The target is the transposase MuDR N-terminal domain-containing protein: MSSKLIFDFYYGEGNVRCGQNGVDLSEFKCMARGIARAAERSFEAVCNWLIRGFRIDPQTHGLTINAMVSREPIGYFWELMPIDCTDIWRRYVEMACERCWPLAILVHVYEKGNT

The starting nanobody, numbered sequentially along its chain, is: QVQLQESGGGLVQAGGSLRLSCAASGRTDSILDMGWFRQAPGKEREFVATIDLSDDSTYYTDSVKGRFTISRDNAKNTVYLQMNSLKPDDTAVYYCAAPAGFTRDRTAPGSYDYWGQGTQVTVSS

Predicted complex (target, then binder):
């Protein structure tokens, strides 16, 4: 039986806001999408999958992802944590599952420089 | 550009089976979802099934769940719809569809960018 985790991917135009419970991503578009065996995937594999799915041209654009995390296990005040390598990705997925956190990820697409 | 071509439609008795095929050609490397829609005379195009091509996860409208199976052939860029226990209410033109990239809403026809010409399925009593 495959383990599939449903992520909420926030994307598009918007501003990260701070409110009573920390980070608020309500200005962004949101798409729910599952990743089977998420903790087994490398960060590169996740990024390549997002590049294909969001139709990002890797020659001209890149992406960064930030996960919503909390210092408290119960999760009542949220912050964005950059995910930039496989170790951080896997630790995030394992921690969020253990603590039953929403799996919320901000996907930021940026234009690469001309150099 | 992606082109989709359906085949496998026809006339079948109630209780029978058909297998539809959808062959994708062109720039298919960015397509991560494929699905089937159907349209009966005088009705709107309705969602039937979708498959996530990255992990083969499937989703079905309630009226076909347990009777229809969506699947794919990785080597041929082909998606199938196996339709068992067919009913007269399944009579429709069946369309294959794919988004550019991810579908934003699996059940909404507007979330799909590429469409086939359709194949007729007629189920007689």

All structures and binding effects here are predictions from computer-built interfaces, and none is measured.

The first candidate makes the edit S57P in the binder's CDR2, where Ser57 hydrogen-bonds to target Lys4. It is predicted to destabilize the complex greatly, so the starting design remains the baseline. No reliable binding geometry emerges. Proline lacks a hydroxyl and restricts the backbone, and either change could be responsible.

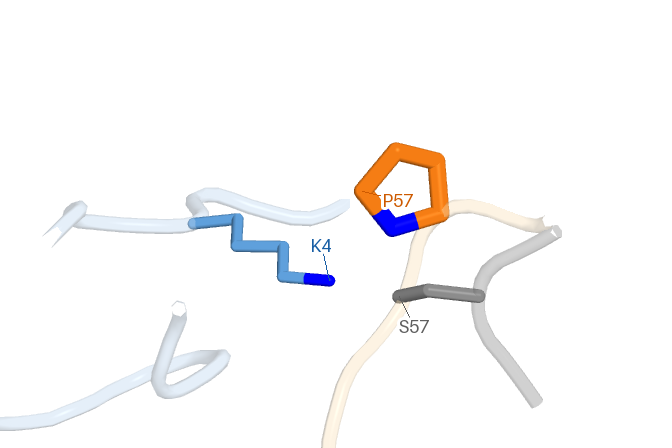
S57P is overlaid on the baseline pose near target Lys4, with the old side chain gray, the new one orange and target residues blue. In every panel, a dashed line is a polar contact in that particular model; a bond that most other predictions lack is treated as absent in the text.

In CDR3, G101N replaces a glycine that grazes target Arg52, Gly53 and Arg55. Strong destabilization is predicted, and the edit is dropped. The binder cannot be placed with confidence, perhaps because this close approach leaves no room for an amide side chain.

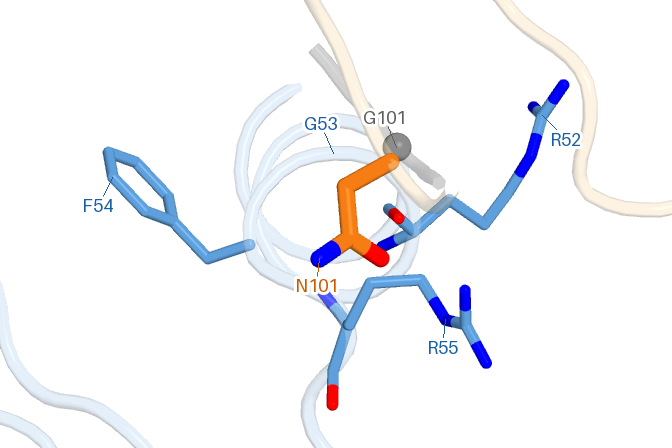
G101N is overlaid on the baseline pose beside target Arg52, Gly53, Phe54 and Arg55.

G101S puts a smaller side chain on the same glycine, next to the same three target residues. This too is predicted to destabilize the complex severely and is discarded. The binding mode is again uncertain. Since even serine is costly, the loop probably needs either glycine's minimal size or its unusual backbone angles.

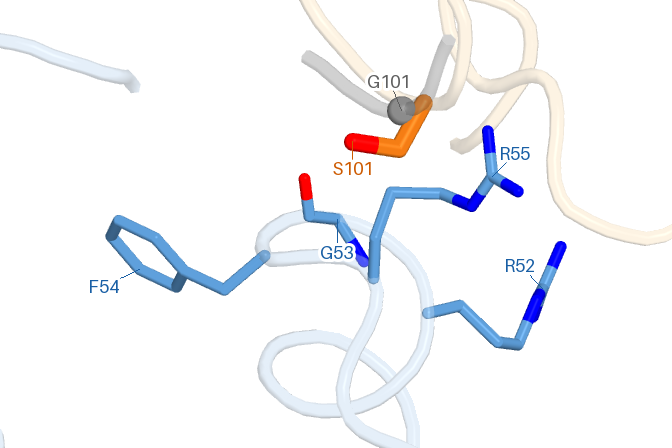
G101S is superimposed on the baseline pose near target Arg52 through Arg55.

The next candidate pairs P99A with S111Q, at CDR3 positions that have no lasting contact with the target. The pair is predicted to stabilize the complex and enters the baseline. Neither new residue makes steady contact, but binder Ser54 now rests against target Trp49, binder Asp55 against target Gly34, and binder Phe102 against target Leu50. Binder Ala100 eases away from target Arg55. The loops may settle differently, though neither edit can be credited alone.

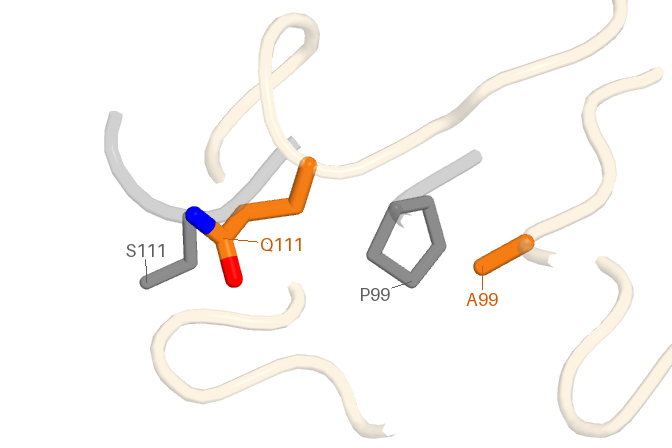
P99A and S111Q are shown, with no target residue near enough to draw.

T103P alters a CDR3 threonine that lightly brushes target Met31 and Arg33. The modelled complex is stabilized, and the edit is kept. Proline makes the same faint contacts, so these do not explain the gain. Its ring may hold the loop in a shape suited to binding.

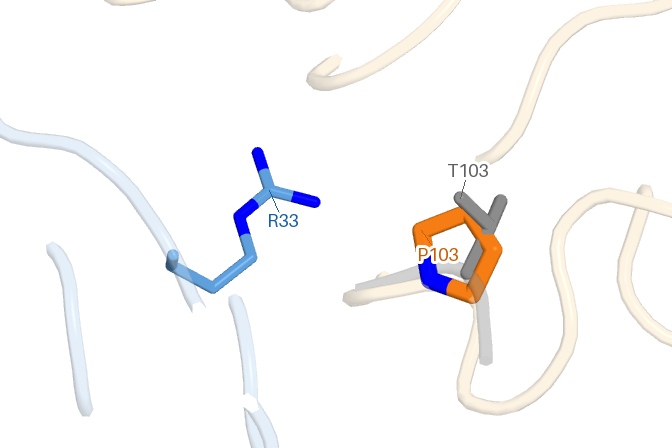
T103P is shown beside target Arg33.

In CDR2, D55Y replaces an aspartate that lies against target Lys4, Gly34 and Ala36 and forms a salt bridge with the lysine. Predicted stability is essentially unchanged, and the baseline keeps Asp55. Tyrosine lies along target Lys4, Ile6, Gly34 and Ile35, while the salt bridge and binder Ser57's hydrogen bond disappear. New nonpolar contact may roughly repay the lost polar interactions.

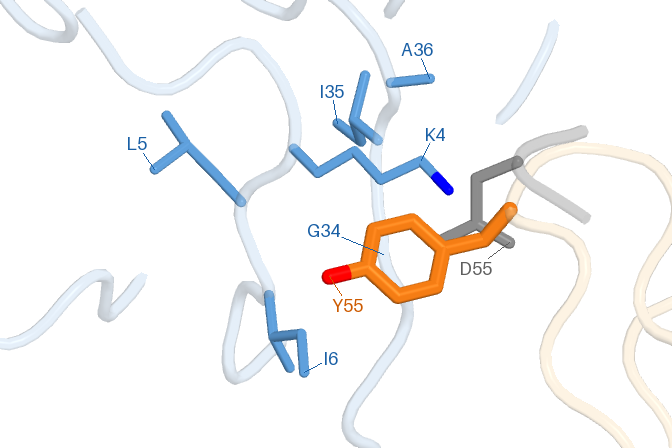
D55Y is shown with target Lys4 through Ile6 and Gly34 through Ala36.

L53Y in CDR2 and G110S in CDR3 change two residues that do not consistently reach the target. Together they are predicted to stabilize the complex, and both are carried forward. They still lack steady contacts, but binder Ser54 gains a hydrogen bond to the backbone of target Gly34 and a backbone-to-backbone bond with target Ala36. One or both edits may align CDR2 better with this strand.

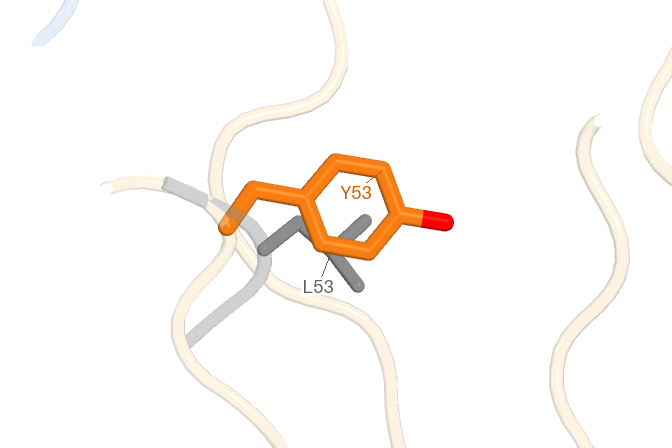
L53Y is shown, with no target residue within drawing range.

Another candidate combines S57M and P103L. Binder Ser57 hydrogen-bonds to target Lys4, and binder Pro103 skims target Met31 and Arg33. The combination is predicted to destabilize the complex markedly and is set aside. Methionine only grazes the lysine, leucine only grazes the arginine, and binder Asp29 loses a backbone hydrogen bond with target Arg52. Lost polar bonds and a looser CDR3 could both contribute.

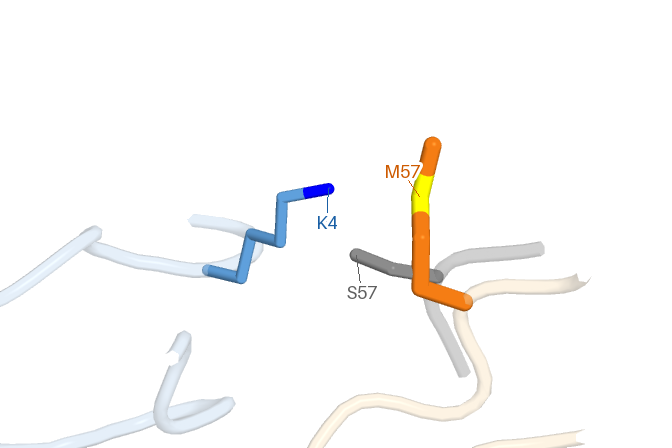
S57M is shown next to target Lys4.

P103I replaces that same lightly touching proline, while Q111S restores serine in place of a glutamine that now just reaches target Arg55. Destabilization is predicted, so the baseline stands. Isoleucine makes marginal contact with target Arg33, and serine has no steady partner. Binder Arg106 is no longer close to target Arg33, but any relief of repulsion may be outweighed by losing proline's rigidity or the glutamine.

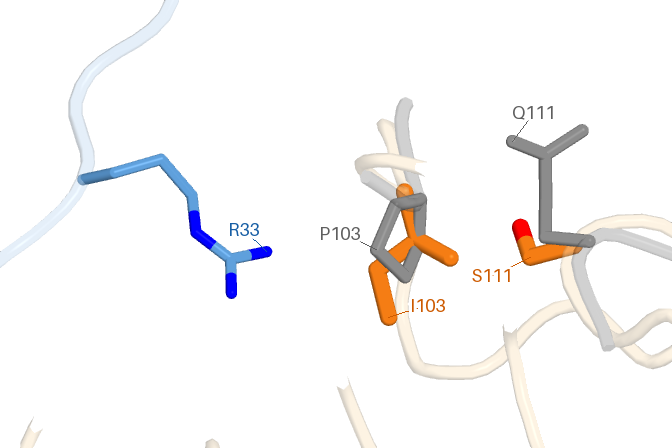
P103I and Q111S are shown with target Arg33.

A100Y enlarges a CDR3 alanine in slight contact with target Arg52 and Arg55. The edit is predicted to destabilize the complex greatly, and alanine stays. No dependable arrangement of the partners is found. As at neighbouring position 101, the loop probably has little room to spare.

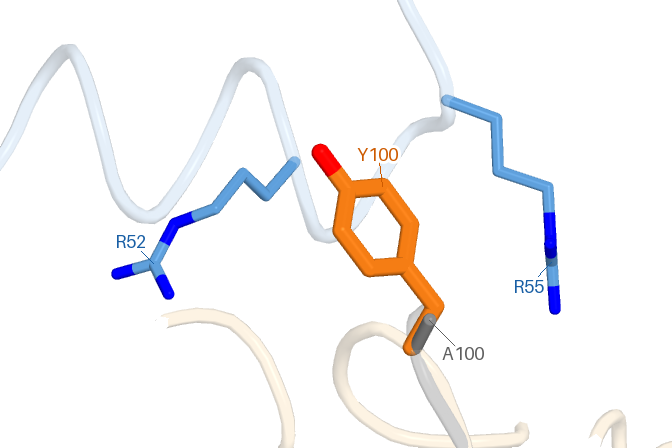
A100Y is overlaid on the baseline pose near target Arg52 and Arg55.

In CDR1, L32E puts a charge where leucine rests against target Arg52. A large destabilization is predicted, and the edit is not kept. Glutamate forms a salt bridge and a backbone hydrogen bond with target Arg33, plus a hydrogen bond to target Trp49, and binder Gln111 gains a backbone bond with target Arg55. However, binder Asp29 loses its bond to target Arg52, and binder Ser54 loses its hold on target Ala36 and Trp49. The new polar pairs may not repay these losses and the cost of stripping water from a carboxylate.

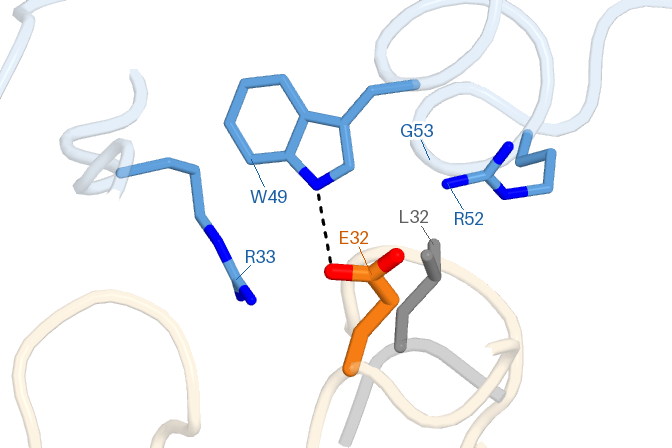
L32E is shown among target Arg33, Trp49, Arg52 and Gly53.

S54T comes with Q111P. Binder Ser54 bonds to the backbone of target Gly34 and Ala36 and leans on target Trp49, while binder Gln111 brushes target Arg55. The pair is predicted to destabilize the complex sharply, leaving the baseline as it is. Threonine touches and hydrogen-bonds to the tryptophan, and proline gains a backbone bond with the arginine, but both bonds to the strand vanish. Threonine's extra methyl may spoil that fit, although the proline could share the blame.

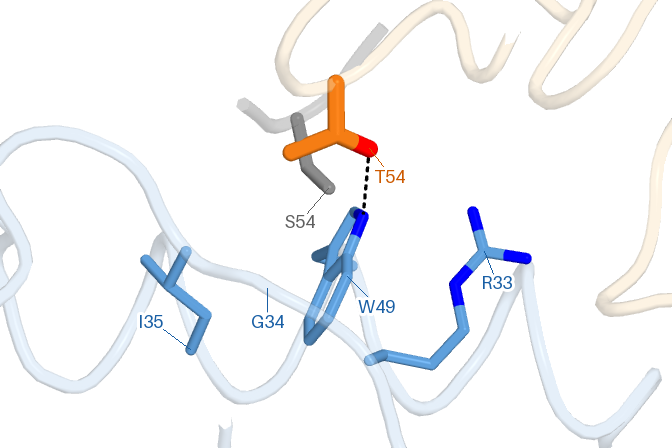
S54T is shown with target Arg33, Gly34, Ile35 and Trp49.

D52Q neutralizes a CDR2 aspartate that forms a salt bridge with target Arg33. This is predicted to stabilize the complex, and it joins the baseline. Glutamine lies against the arginine, and binder Arg106 no longer sits near that like charge. Because binder Asp33 still pairs with target Arg33, a second carboxylate may be worth less than a neutral group that is easier to bury.

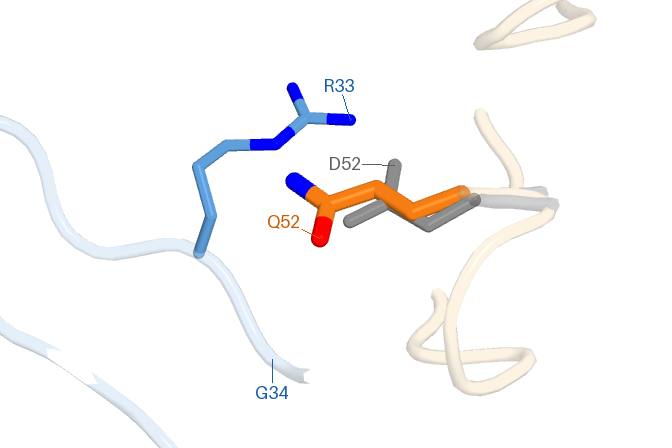
D52Q is shown beside target Arg33 and Gly34.

G101L and D113Y change the CDR3 glycine that skirts target Arg52, Gly53 and Arg55, and an aspartate salt-bridged to target Arg55. The computed complex is heavily destabilized, and neither edit is retained. No trustworthy binding mode results. This fits the earlier edits of Gly101, though removing the salt bridge may add to the cost.

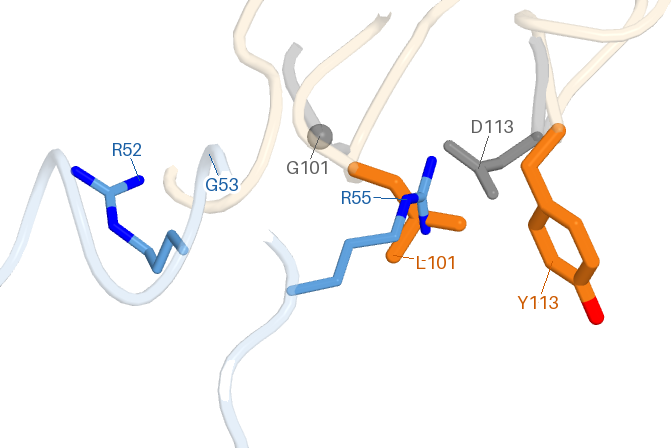
G101L and D113Y are overlaid on the baseline pose near target Arg52, Gly53 and Arg55.

S54F and D55Y bring two aromatic rings into CDR2. Binder Ser54 engages target Gly34, Ala36 and Trp49, and binder Asp55 lies against target Lys4, Gly34, Ile35 and Ala36. The candidate is predicted to destabilize the complex greatly and is dropped. Phenylalanine meets target Arg41 instead, tyrosine retains only the lysine contact, and binder Ser57 loses its hydrogen bond. D55Y alone is neutral on an earlier baseline, so the likelier cause is phenylalanine prying the loop off the strand.

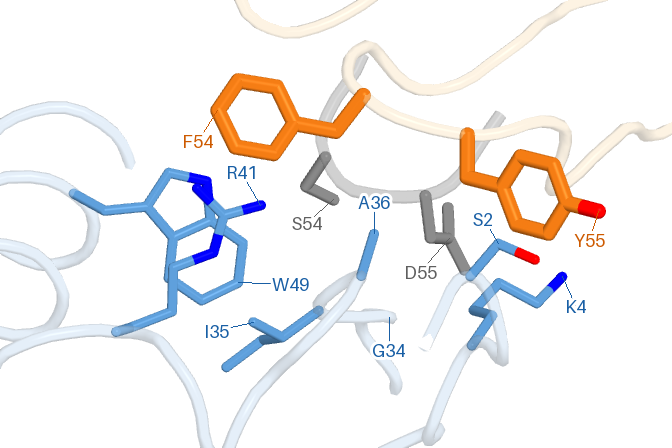
S54F and D55Y are shown with target residues including Lys4, Gly34, Ala36, Arg41 and Trp49.

R104D reverses the charge of a CDR3 arginine that rests on target Tyr11, close to the positive target Lys29. Strong destabilization is predicted, and arginine stays. Aspartate only skims target Tyr11 and Met31 and forms no salt bridge with the lysine. Arginine's long reach to the aromatic ring probably matters more than the nearby repulsion.

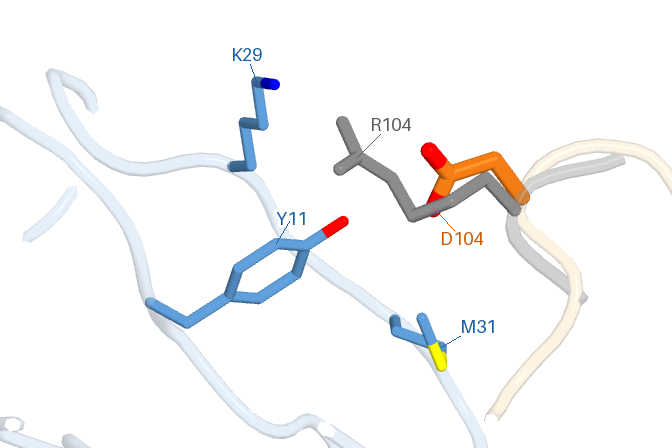
R104D is shown with target Tyr11, Lys29 and Met31.

The best design carries D52Q, L53Y, P99A, T103P, G110S and S111Q. It has a confidently modelled interface and is predicted to form a far more stable complex than the starting nanobody: QVQLQESGGGLVQAGGSLRLSCAASGRTDSILDMGWFRQAPGKEREFVATIQYSDDSTYYTDSVKGRFTISRDNAKNTVYLQMNSLKPDDTAVYYCAAAAGFPRDRTAPSQYDYWGQGTQVTVSS

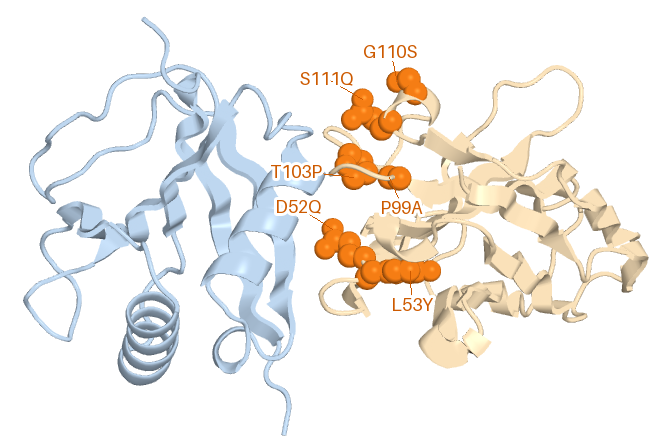
The final complex shows the target in pale blue and the binder in pale orange, with side chains that differ from the start as orange spheres.

The predictions favor a binder that covers the target's helical patch with CDR3 and follows its Gly34 to Ala36 strand with CDR2. Binder Phe102, though never varied, appears central: it contacts target Met31, Arg33, Trp49, Gly53 and Phe54, and bonds backbone to backbone with that glycine. Around it, the preferred binder residues are a small Ala100, Gly101, a rigid Pro103 and a long Arg104 reaching target Tyr11. An acidic binder Asp113 pairs with target Arg55.

In CDR2, the models favor a compact Ser54 bonded to the target backbone and a small polar Ser57 near target Lys4, while position 55 accepts aspartate or tyrosine. Target Arg33 is best met by the binder's acidic Asp33 and neutral Gln52, and target Arg52 by its nonpolar Leu32 and a backbone bond involving its Asp29. The changes to avoid are any side chain at binder position 101, bulk at 100 and probably 54, proline at 57, and negative charge at 32 or 104.